# Editing a minibinder against a ricin B lectin domain

Our target was a ricin B lectin domain-containing protein from Streptomycetaceae.

Target sequence: MTDSVGGSPADRAVTDGRYRIRNVGSGLLLEVAEASRRSGARIRLGTDDGSDAQLWQLVAVHPGGALFHVENAGSGKRLDVTGASPEDGVPIQQWSANAFGAQEWLLEAHVDAPETYTVTSFISGKPLTAPEAPDGVVQQWEDVDSPTQWWRFERQG

Starting binder: MKDEYQKRIAKKLKELLKTIEEIFKKLQEIYDELRKNGKNKIITIKLYQIMIMMIRMKRLLKKLIRA

Predicted complex (target, then binder):
Amino acid sequence: MTDSVGGSPADRAVTDGRYRIRNVGSGLLLEVAEASRRSGARIRLGTDDGSDAQLWQLVAVHPGGALFHVENAGSGKRLDVTGASPEDGVPIQQWSANAFGAQEWLLEAHVDAPETYTVTSFISGKPLTAPEAPDGVVQQWEDVDSPTQWWRFERQG
Amino acid sequence: MKDEYQKRIAKKLKELLKTIEEIFKKLQEIYDELRKNGKNKIITIKLYQIMIMMIRMKRLLKKLIRA
């Protein structure tokens, strides 16, 4: 049933699967800008439009681990730190699959909110962070313990 | 007095953070080499696990420095 609210038990642990990824601070969904299929396309937040640009396949890097590749269902490309940069404010993009850490994301449940996760770049140690501006791009930023850095994973069949 | 003590502790934590980052970089070089070769899968996984723990340590140290 498409109108069912995800119950707590169904959303307790993030494992391999398909998800919509919602920012806690804004309530908006992680998406590839313009539903692009190109490497280098920006990642932004948008209202739910049912598109595959807002649908993400998680695949554990090591079975049973907390490190994931995050692949867009619309493009087949992975969530990636631009230029593998370690700096604050670096835009997150999609990019063709490779074997390096710029496409590897550590998911950790928030201590006080188990349904809520941080999504941390393996190579920079910085969490996925919503932009302050509504039309801004998703970036990495030092952990400031803010709802802009907190995400919910809504499982899709 | 509190300011001087806190400044001294923060300086020590920043130096420790630098050392951790240097070690992480060296581990990352070894890990990347092992992944390219596809050999020594057990060592590769162990290095990966160590690097994850170091990421967590770096985040905690940065929080202590800000406190």
């Amino acid at each position: 049933m498409t109108d069912s609210v995800g119950g707590s038990p169904a959303d307790r642990a993030v494992t391999d699967g398909r998800y919509r990824i919602r920012n806690v601070g804004s309530g908006l969904l992680l998406e590839v800008a313009e539903a692009s299929r190109r490497s280098g396309a920006r990642i932004r937040l948008g209202t739910d439009d049912g598109s595959d640009a807002q649908l993400w396949q998680l695949v554990a890097v090591h079975p049973g681990g907390a490190l994931f590749h995050v692949e867009n269902a619309g493009s087949g490309k992975r969530l990636d730190v631009t230029g593998a940069s370690p700096e604050d404010g670096v835009p997150i993009q999609q990019w063709s699959a490779n074997a390096f850490g710029a496409q590897e994301w550590l998911l950790e449940a928030h201590v006080d909110a188990p349904e809520t996760y941080t999504v941390t770049s393996f190579i920079s140690g910085k969490p996925l962070t919503a932009p302050e501006a509504p039309d801004g791009v998703v970036q990495q930023w030092e952990d400031v313990d803010s709802p802009t850095q907190w995400w919910r994973f809504e499982r899709q069949g | 007095m509190k300011d001087e003590y806190q400044k001294r502790i923060a300086k020590k934590l920043k130096e420790l953070l630098k050392t951790i980052e240097e070690i992480f970089k060296k581990l990352q070089e070894i890990y990347d080499e092992l992944r390219k070769n596809g050999k020594n899968k057990i060592i590769t996984i162990k290095l990966y696990q160590i690097m994850i723990m170091m990421i967590r340590m770096k985040r905690l140290l940065k929080k202590l420095i800000r406190a």

Every structure and binding outcome here was predicted by computer, not measured.

## p.Arg59Pro + p.Lys62His

We began on binder helix 2. Arg59 formed salt bridges with the target's Glu108 and Asp143, and Lys62 with its Glu142. With proline and histidine in their places, predicted affinity fell. No reliable binding pose emerged. Removing positive charge from an acidic patch may have hurt, as may proline's tendency to break helices.

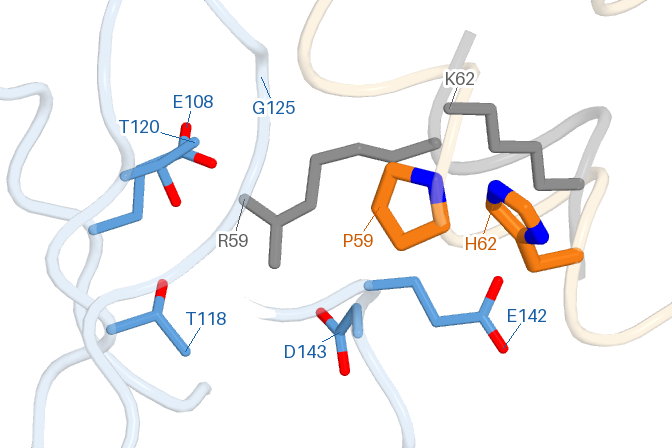
The edits p.Arg59Pro + p.Lys62His, with old side chains gray, new ones orange, and target residues including Glu108, Glu142 and Asp143 blue. The close-ups each come from a single predicted structure, whose polar contacts are dashed; only those that persist from model to model count as bonds in the text.

## p.Tyr48Val

Tyr48, on binder helix 2, lay against the target's His62, Leu67 and Phe122. For predicted binding, shrinking it to valine was inconsequential. Valine reached only Phe122, but a new hydrogen bond from binder Tyr31 to target Glu104 perhaps compensated. The starting design remained the current lead.

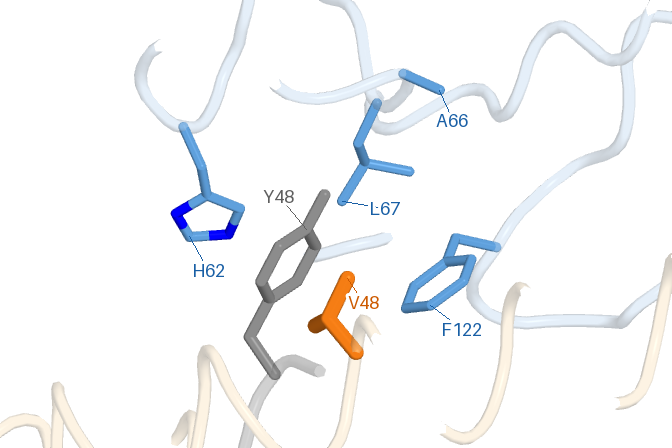
The edit p.Tyr48Val beside target His62, Leu67 and Phe122.

## p.Phe24Leu + p.Arg35Val + p.Arg59Ser + p.Lys63Phe

Let's talk about editing both helices. Binder Phe24 grazed target Phe122 and Ile123, the arginines paired with target Glu104, Glu108 and Asp143, and binder Lys63 had no lasting partner. The combination hurt predicted binding. The binder could not be placed with confidence, so blaming lost salt bridges is only a guess.

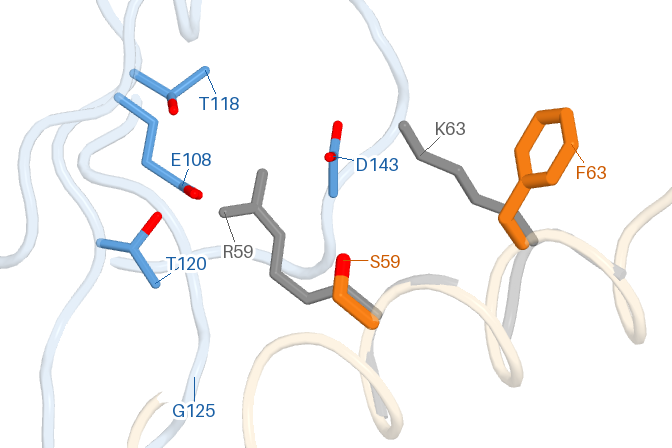
The edits p.Arg59Ser + p.Lys63Phe, overlaid on the earlier pose, near target Glu108 and Asp143.

## p.Met51Asn + p.Lys63Arg

On binder helix 2, Met51 touched target Phe122, while binder Lys63 was unengaged. This variant gave roughly equal predicted affinity and was set aside. Asn51 kept the Phe122 contact, and Arg63 formed salt bridges with target Asp143 and Asp145. Such pairs may add little where water competes for the charges.

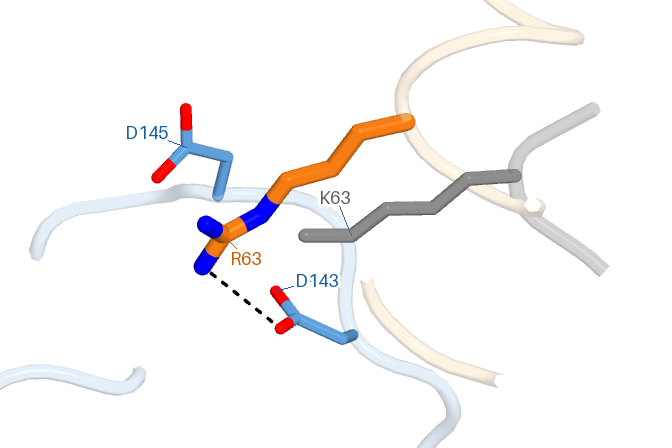
The edit p.Lys63Arg beside target Asp143 and Asp145.

## p.Tyr48Gln + p.Ile52Val

Binder Tyr48 covered target His62, Leu67 and Phe122, and Ile52, one turn along, met target Leu106 and Phe122. Through these two edits, predicted affinity rose, and the variant became the current lead.

The binder shifted. Gln48 hydrogen-bonded to the backbone of target Ala66 and Leu67, while Val52 touched target Leu106 and Glu108. Glutamine's amide suits exposed backbone groups, which may explain the gain, though neither edit was tested alone.

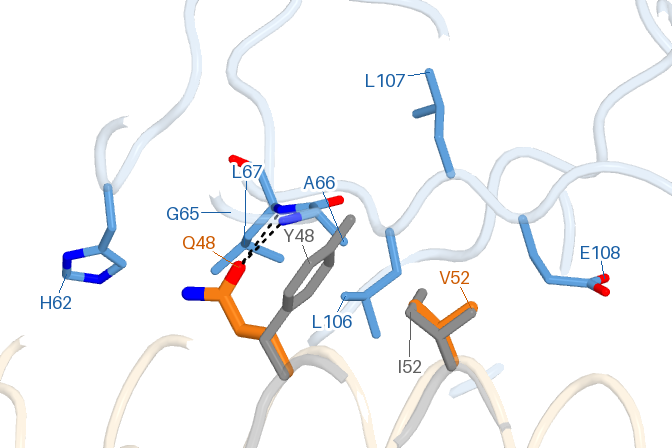
The edits p.Tyr48Gln + p.Ile52Val near target Ala66, Leu67 and Leu106, with the old binder overlaid on the new pose.

## p.Arg56Lys

In the current lead, Arg56 on helix 2 rested against target Glu108 and Val111. For predicted binding, lysine here was harmful. It formed a salt bridge with Glu108 but missed Val111, and binder Arg59 lost its hold on target Asp145. Arginine's longer reach may have mattered in this pose.

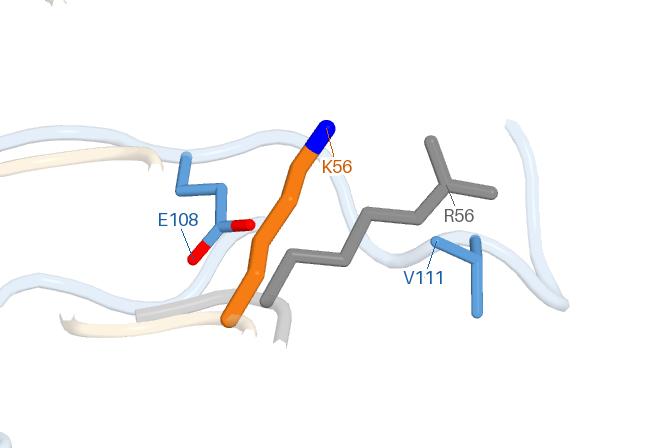
The edit p.Arg56Lys beside target Glu108 and Val111.

## p.Gln28Val + p.Arg35Val + p.Ile55Leu + p.Lys63Arg

Now consider these four edits. On binder helix 1, Gln28 hydrogen-bonded to the backbone of target Phe122, and Arg35 paired with target Glu104. On helix 2, Ile55 touched target Leu106 and Thr120, and Lys63 paired with target Asp145. Together the edits helped predicted binding, and all were carried forward.

The pose moved again. Val28 met target Ile123, Val35 met target Ala99 and Phe100, and Leu55 met target Leu106 and Phe122. Arg63 only brushed target Val111. Better hydrophobic coverage plausibly outweighed the lost polar contacts, especially as binder Gln48 and Tyr31 now hydrogen-bonded to Glu104.

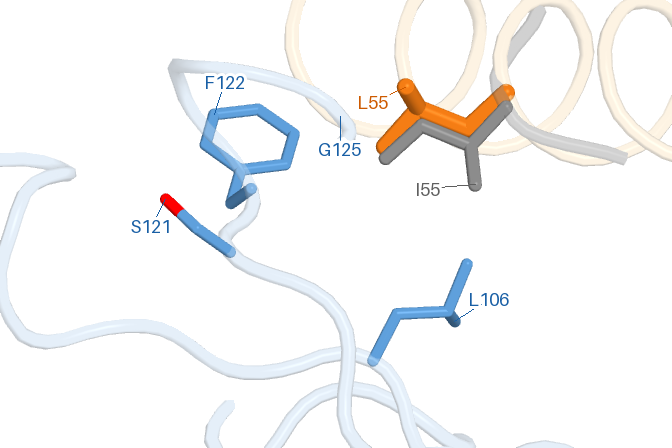
The edit p.Ile55Leu near target Leu106 and Phe122, with the old binder overlaid on the new pose.

## p.Tyr31Phe

On binder helix 1, Tyr31 leaned on target Phe122 and hydrogen-bonded to target Glu104. Removing its hydroxyl brought a predicted affinity gain and a new current lead. Phe31 kept the ring contact. The hydroxyl may have cost more to bury than its bond repaid, with binder Gln48 already serving Glu104.

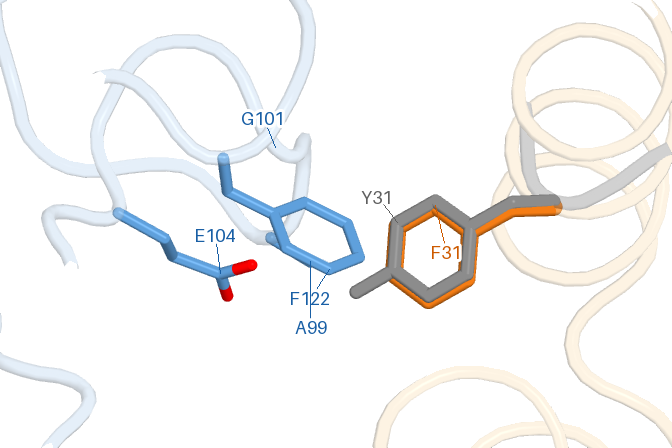
The edit p.Tyr31Phe beside target Glu104 and Phe122.

## p.Phe24Ser + p.Lys25Tyr + p.Met51Asn

Binder Phe24 touched target Ile123, its helix 1 neighbour Lys25 had no stable partner, and binder Met51 touched target Phe122. With these three edits, modelled affinity rose, and the variant became the current lead.

Ser24 gave up its contact, Tyr25 reached target Pro86, and Asn51 added a hydrogen bond to the backbone of Phe122. Aromatic rings stack well on proline, so both additions could have contributed, although asparagine had brought no gain in its earlier combination.

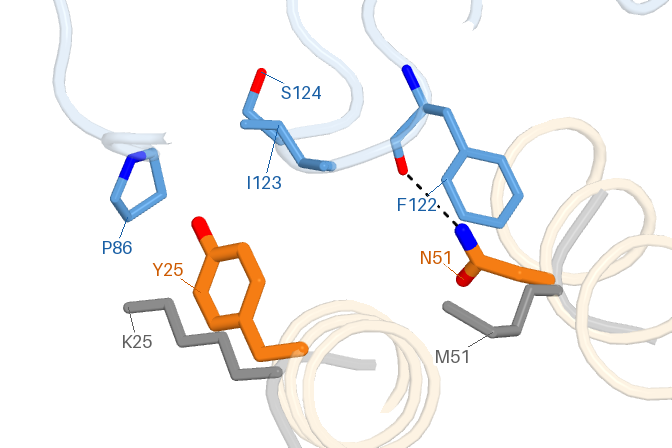
The edits p.Met51Asn + p.Lys25Tyr near target Pro86 and Phe122.

## p.Glu29Ala + p.Arg56Lys

Glu29 on binder helix 1 made no lasting contact, while Arg56 now paired with target Glu108. For predicted binding, these edits made little difference and were not kept. Ala29 stayed unengaged, and Lys56 touched target Leu106 instead. Since lysine had hurt earlier, its cost apparently depended on the pose or the accompanying edits.

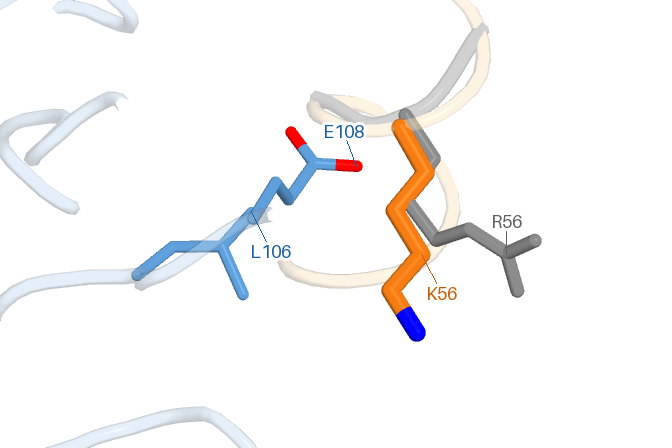
The edit p.Arg56Lys beside target Leu106 and Glu108.

## p.Phe31Leu + p.Leu55Ile + p.Arg59Met + p.Lys62Leu

Let's turn to four interface positions. Binder Phe31 and Leu55 flanked target Phe122. Binder Arg59 bonded to target Glu108, Ala109 and Thr118, and binder Lys62 to target Glu142 and Asp143. Replacing them left predicted binding about the same, and the current lead stood.

Leu31 kept only Phe122, Ile55 preserved leucine's contacts, and Met59 and Leu62 lay against Asp143 and Glu142, respectively. Packing may have substituted for the salt bridges, so those positive charges seemed dispensable here.

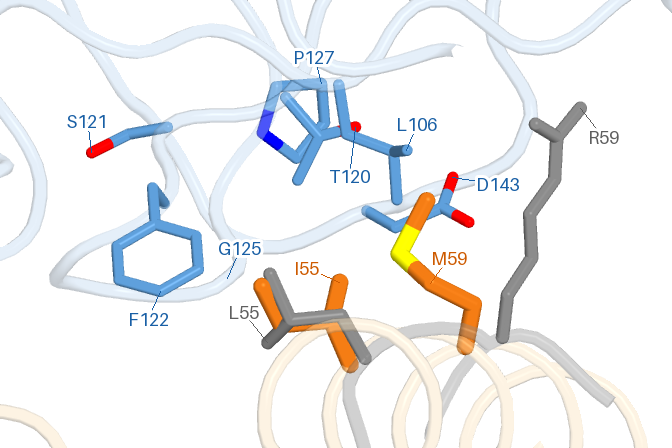
The edits p.Arg59Met + p.Leu55Ile near target Leu106, Phe122 and Asp143.

## p.Glu21Gln + p.Tyr25Phe + p.Arg56Ile + p.Arg59Glu

Binder Glu21 sat near the like-charged target Glu142, binder Tyr25 touched target Pro86, and both arginines paired with target Glu108. Once these edits were made, predicted affinity fell sharply. No dependable pose remained. Removing both arginines and placing glutamate by an acidic patch probably caused repulsion, though the other edits may have contributed.

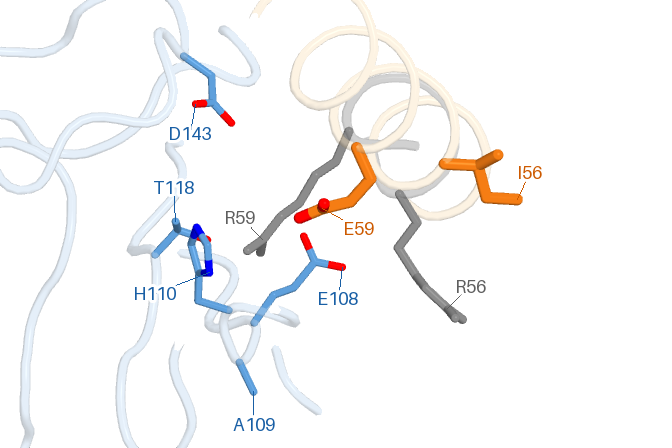
The edits p.Arg59Glu + p.Arg56Ile, overlaid on the earlier pose, near target Glu108 and Asp143.

## p.Phe31Arg + p.Ile45Leu

Binder Phe31 nestled among target Phe100, Gly101, Glu104 and Phe122, while Ile45 on helix 2 touched target His62. For predicted binding, this pair was very harmful. Leu45 kept its contact. Arg31 gained a salt bridge with Glu104 but lost Phe100 and Gly101, suggesting that a charge pair replaced the ring's packing poorly.

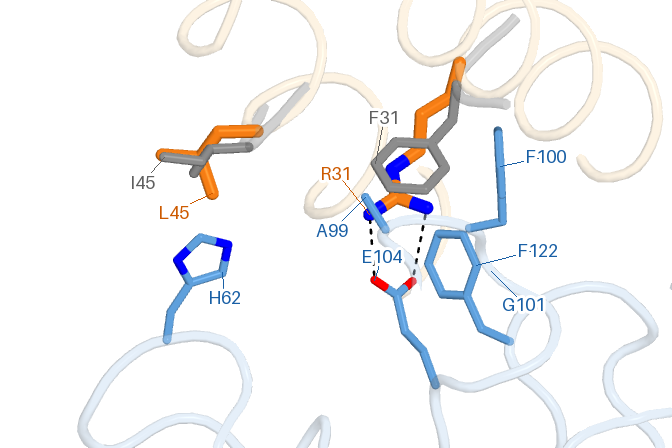
The edits p.Phe31Arg + p.Ile45Leu near target His62, Glu104 and Phe122.

## p.Tyr25Ser + p.Asp32Gln

Let's look along binder helix 1. Tyr25 rested on target Pro86, while Asp32 touched target Phe100 and hydrogen-bonded to the backbone of target Gly101. The two edits hurt predicted binding badly. Ser25 made no stable contact, and Gln32 only skimmed the surface. Either lost anchor could have been responsible.

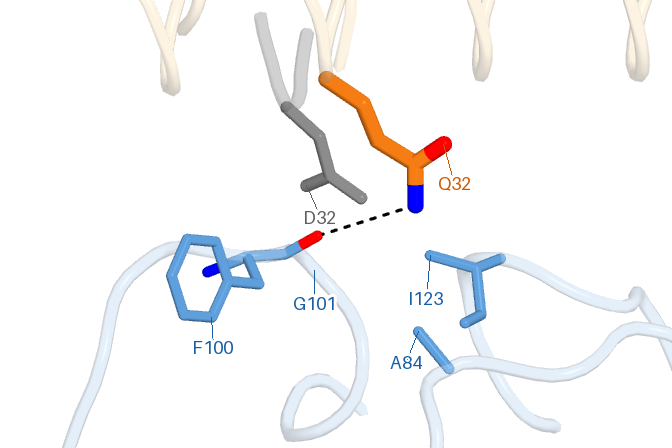
The edit p.Asp32Gln beside target Phe100 and Gly101.

## p.Phe31Arg + p.Lys39Glu + p.Arg56Lys

Binder Phe31 lay against target Phe100 and Phe122, Lys39 in the binder's loop had no regular partner, and Arg56 paired with target Glu108. This variant produced a large predicted affinity loss.

Arg31 bonded to target Ala99 and Glu104 but lost the ring's packing, Glu39 stayed unengaged, and Lys56 moved to target Leu106. Arginine at position 31 had now featured in two large losses, making it the likeliest cause, although it was never tested alone.

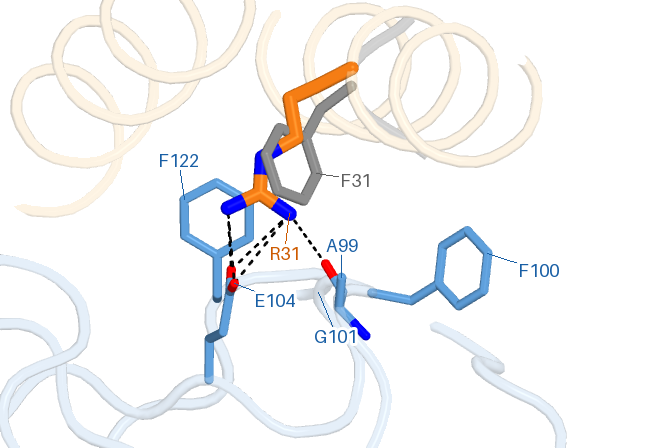
The edit p.Phe31Arg beside target Ala99, Glu104 and Phe122.

## p.Tyr25Arg + p.Val35Lys + p.Ile45Leu + p.Arg63Lys

Binder Tyr25, Val35, Ile45 and Arg63 touched the target's Pro86, Ala99 and Phe100, His62, and Val111, respectively. With all four replaced, predicted affinity dropped steeply. Arg25 and Lys63 had no lasting contacts, Lys35 kept only Phe100, and Leu45 still met His62. Placing charges against nonpolar patches was a plausible cause.

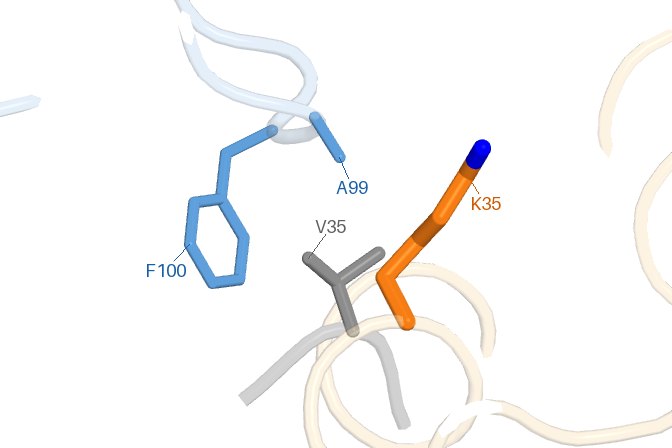
The edit p.Val35Lys beside target Ala99 and Phe100.

## The overall best design

The best design carried p.Phe24Ser + p.Lys25Tyr + p.Gln28Val + p.Tyr31Phe + p.Arg35Val + p.Tyr48Gln + p.Met51Asn + p.Ile52Val + p.Ile55Leu + p.Lys63Arg. Its interface was confidently modelled, and its predicted binding was far better than the starting design's.

Final binder: MKDEYQKRIAKKLKELLKTIEEISYKLVEIFDELVKNGKNKIITIKLQQINVMMLRMKRLLKRLIRA

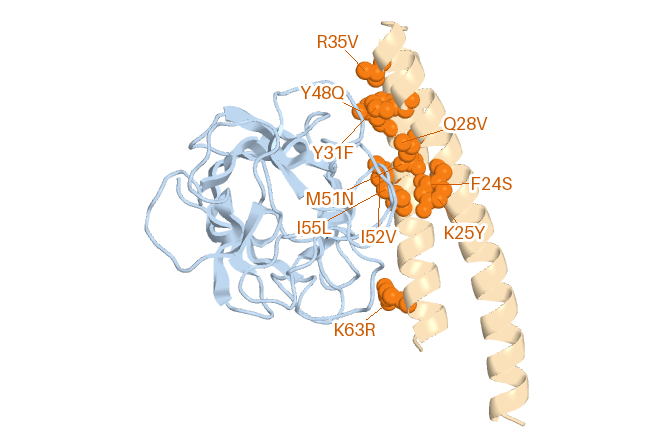
The final complex, with the target pale blue, the binder pale orange, and side chains that differ from the start as orange spheres.

So what does this target want? The predictions favored hydrophobic cover around its Phe100, Leu106, Phe122 and Ile123, supplied by phenylalanine at binder position 31 and aliphatic side chains at 28, 35, 52 and 55. Around that core, they favored binder Tyr25 against target Pro86, and hydrogen bonds from binder Asp32, Gln48 and Asn51. Only the gain from Phe31 was isolated; the other retained edits came in groups.

Facing the target's acidic Glu108, Glu142 and Asp143, the best design kept basic residues at 56, 58, 59 and 62, although nonpolar ones at 59 and 62 were tolerated. Judging from combined edits, the predictions argued against glutamate, proline or serine at 59, positive charges at 25, 31 or 35, and giving up Tyr25 and Asp32 together.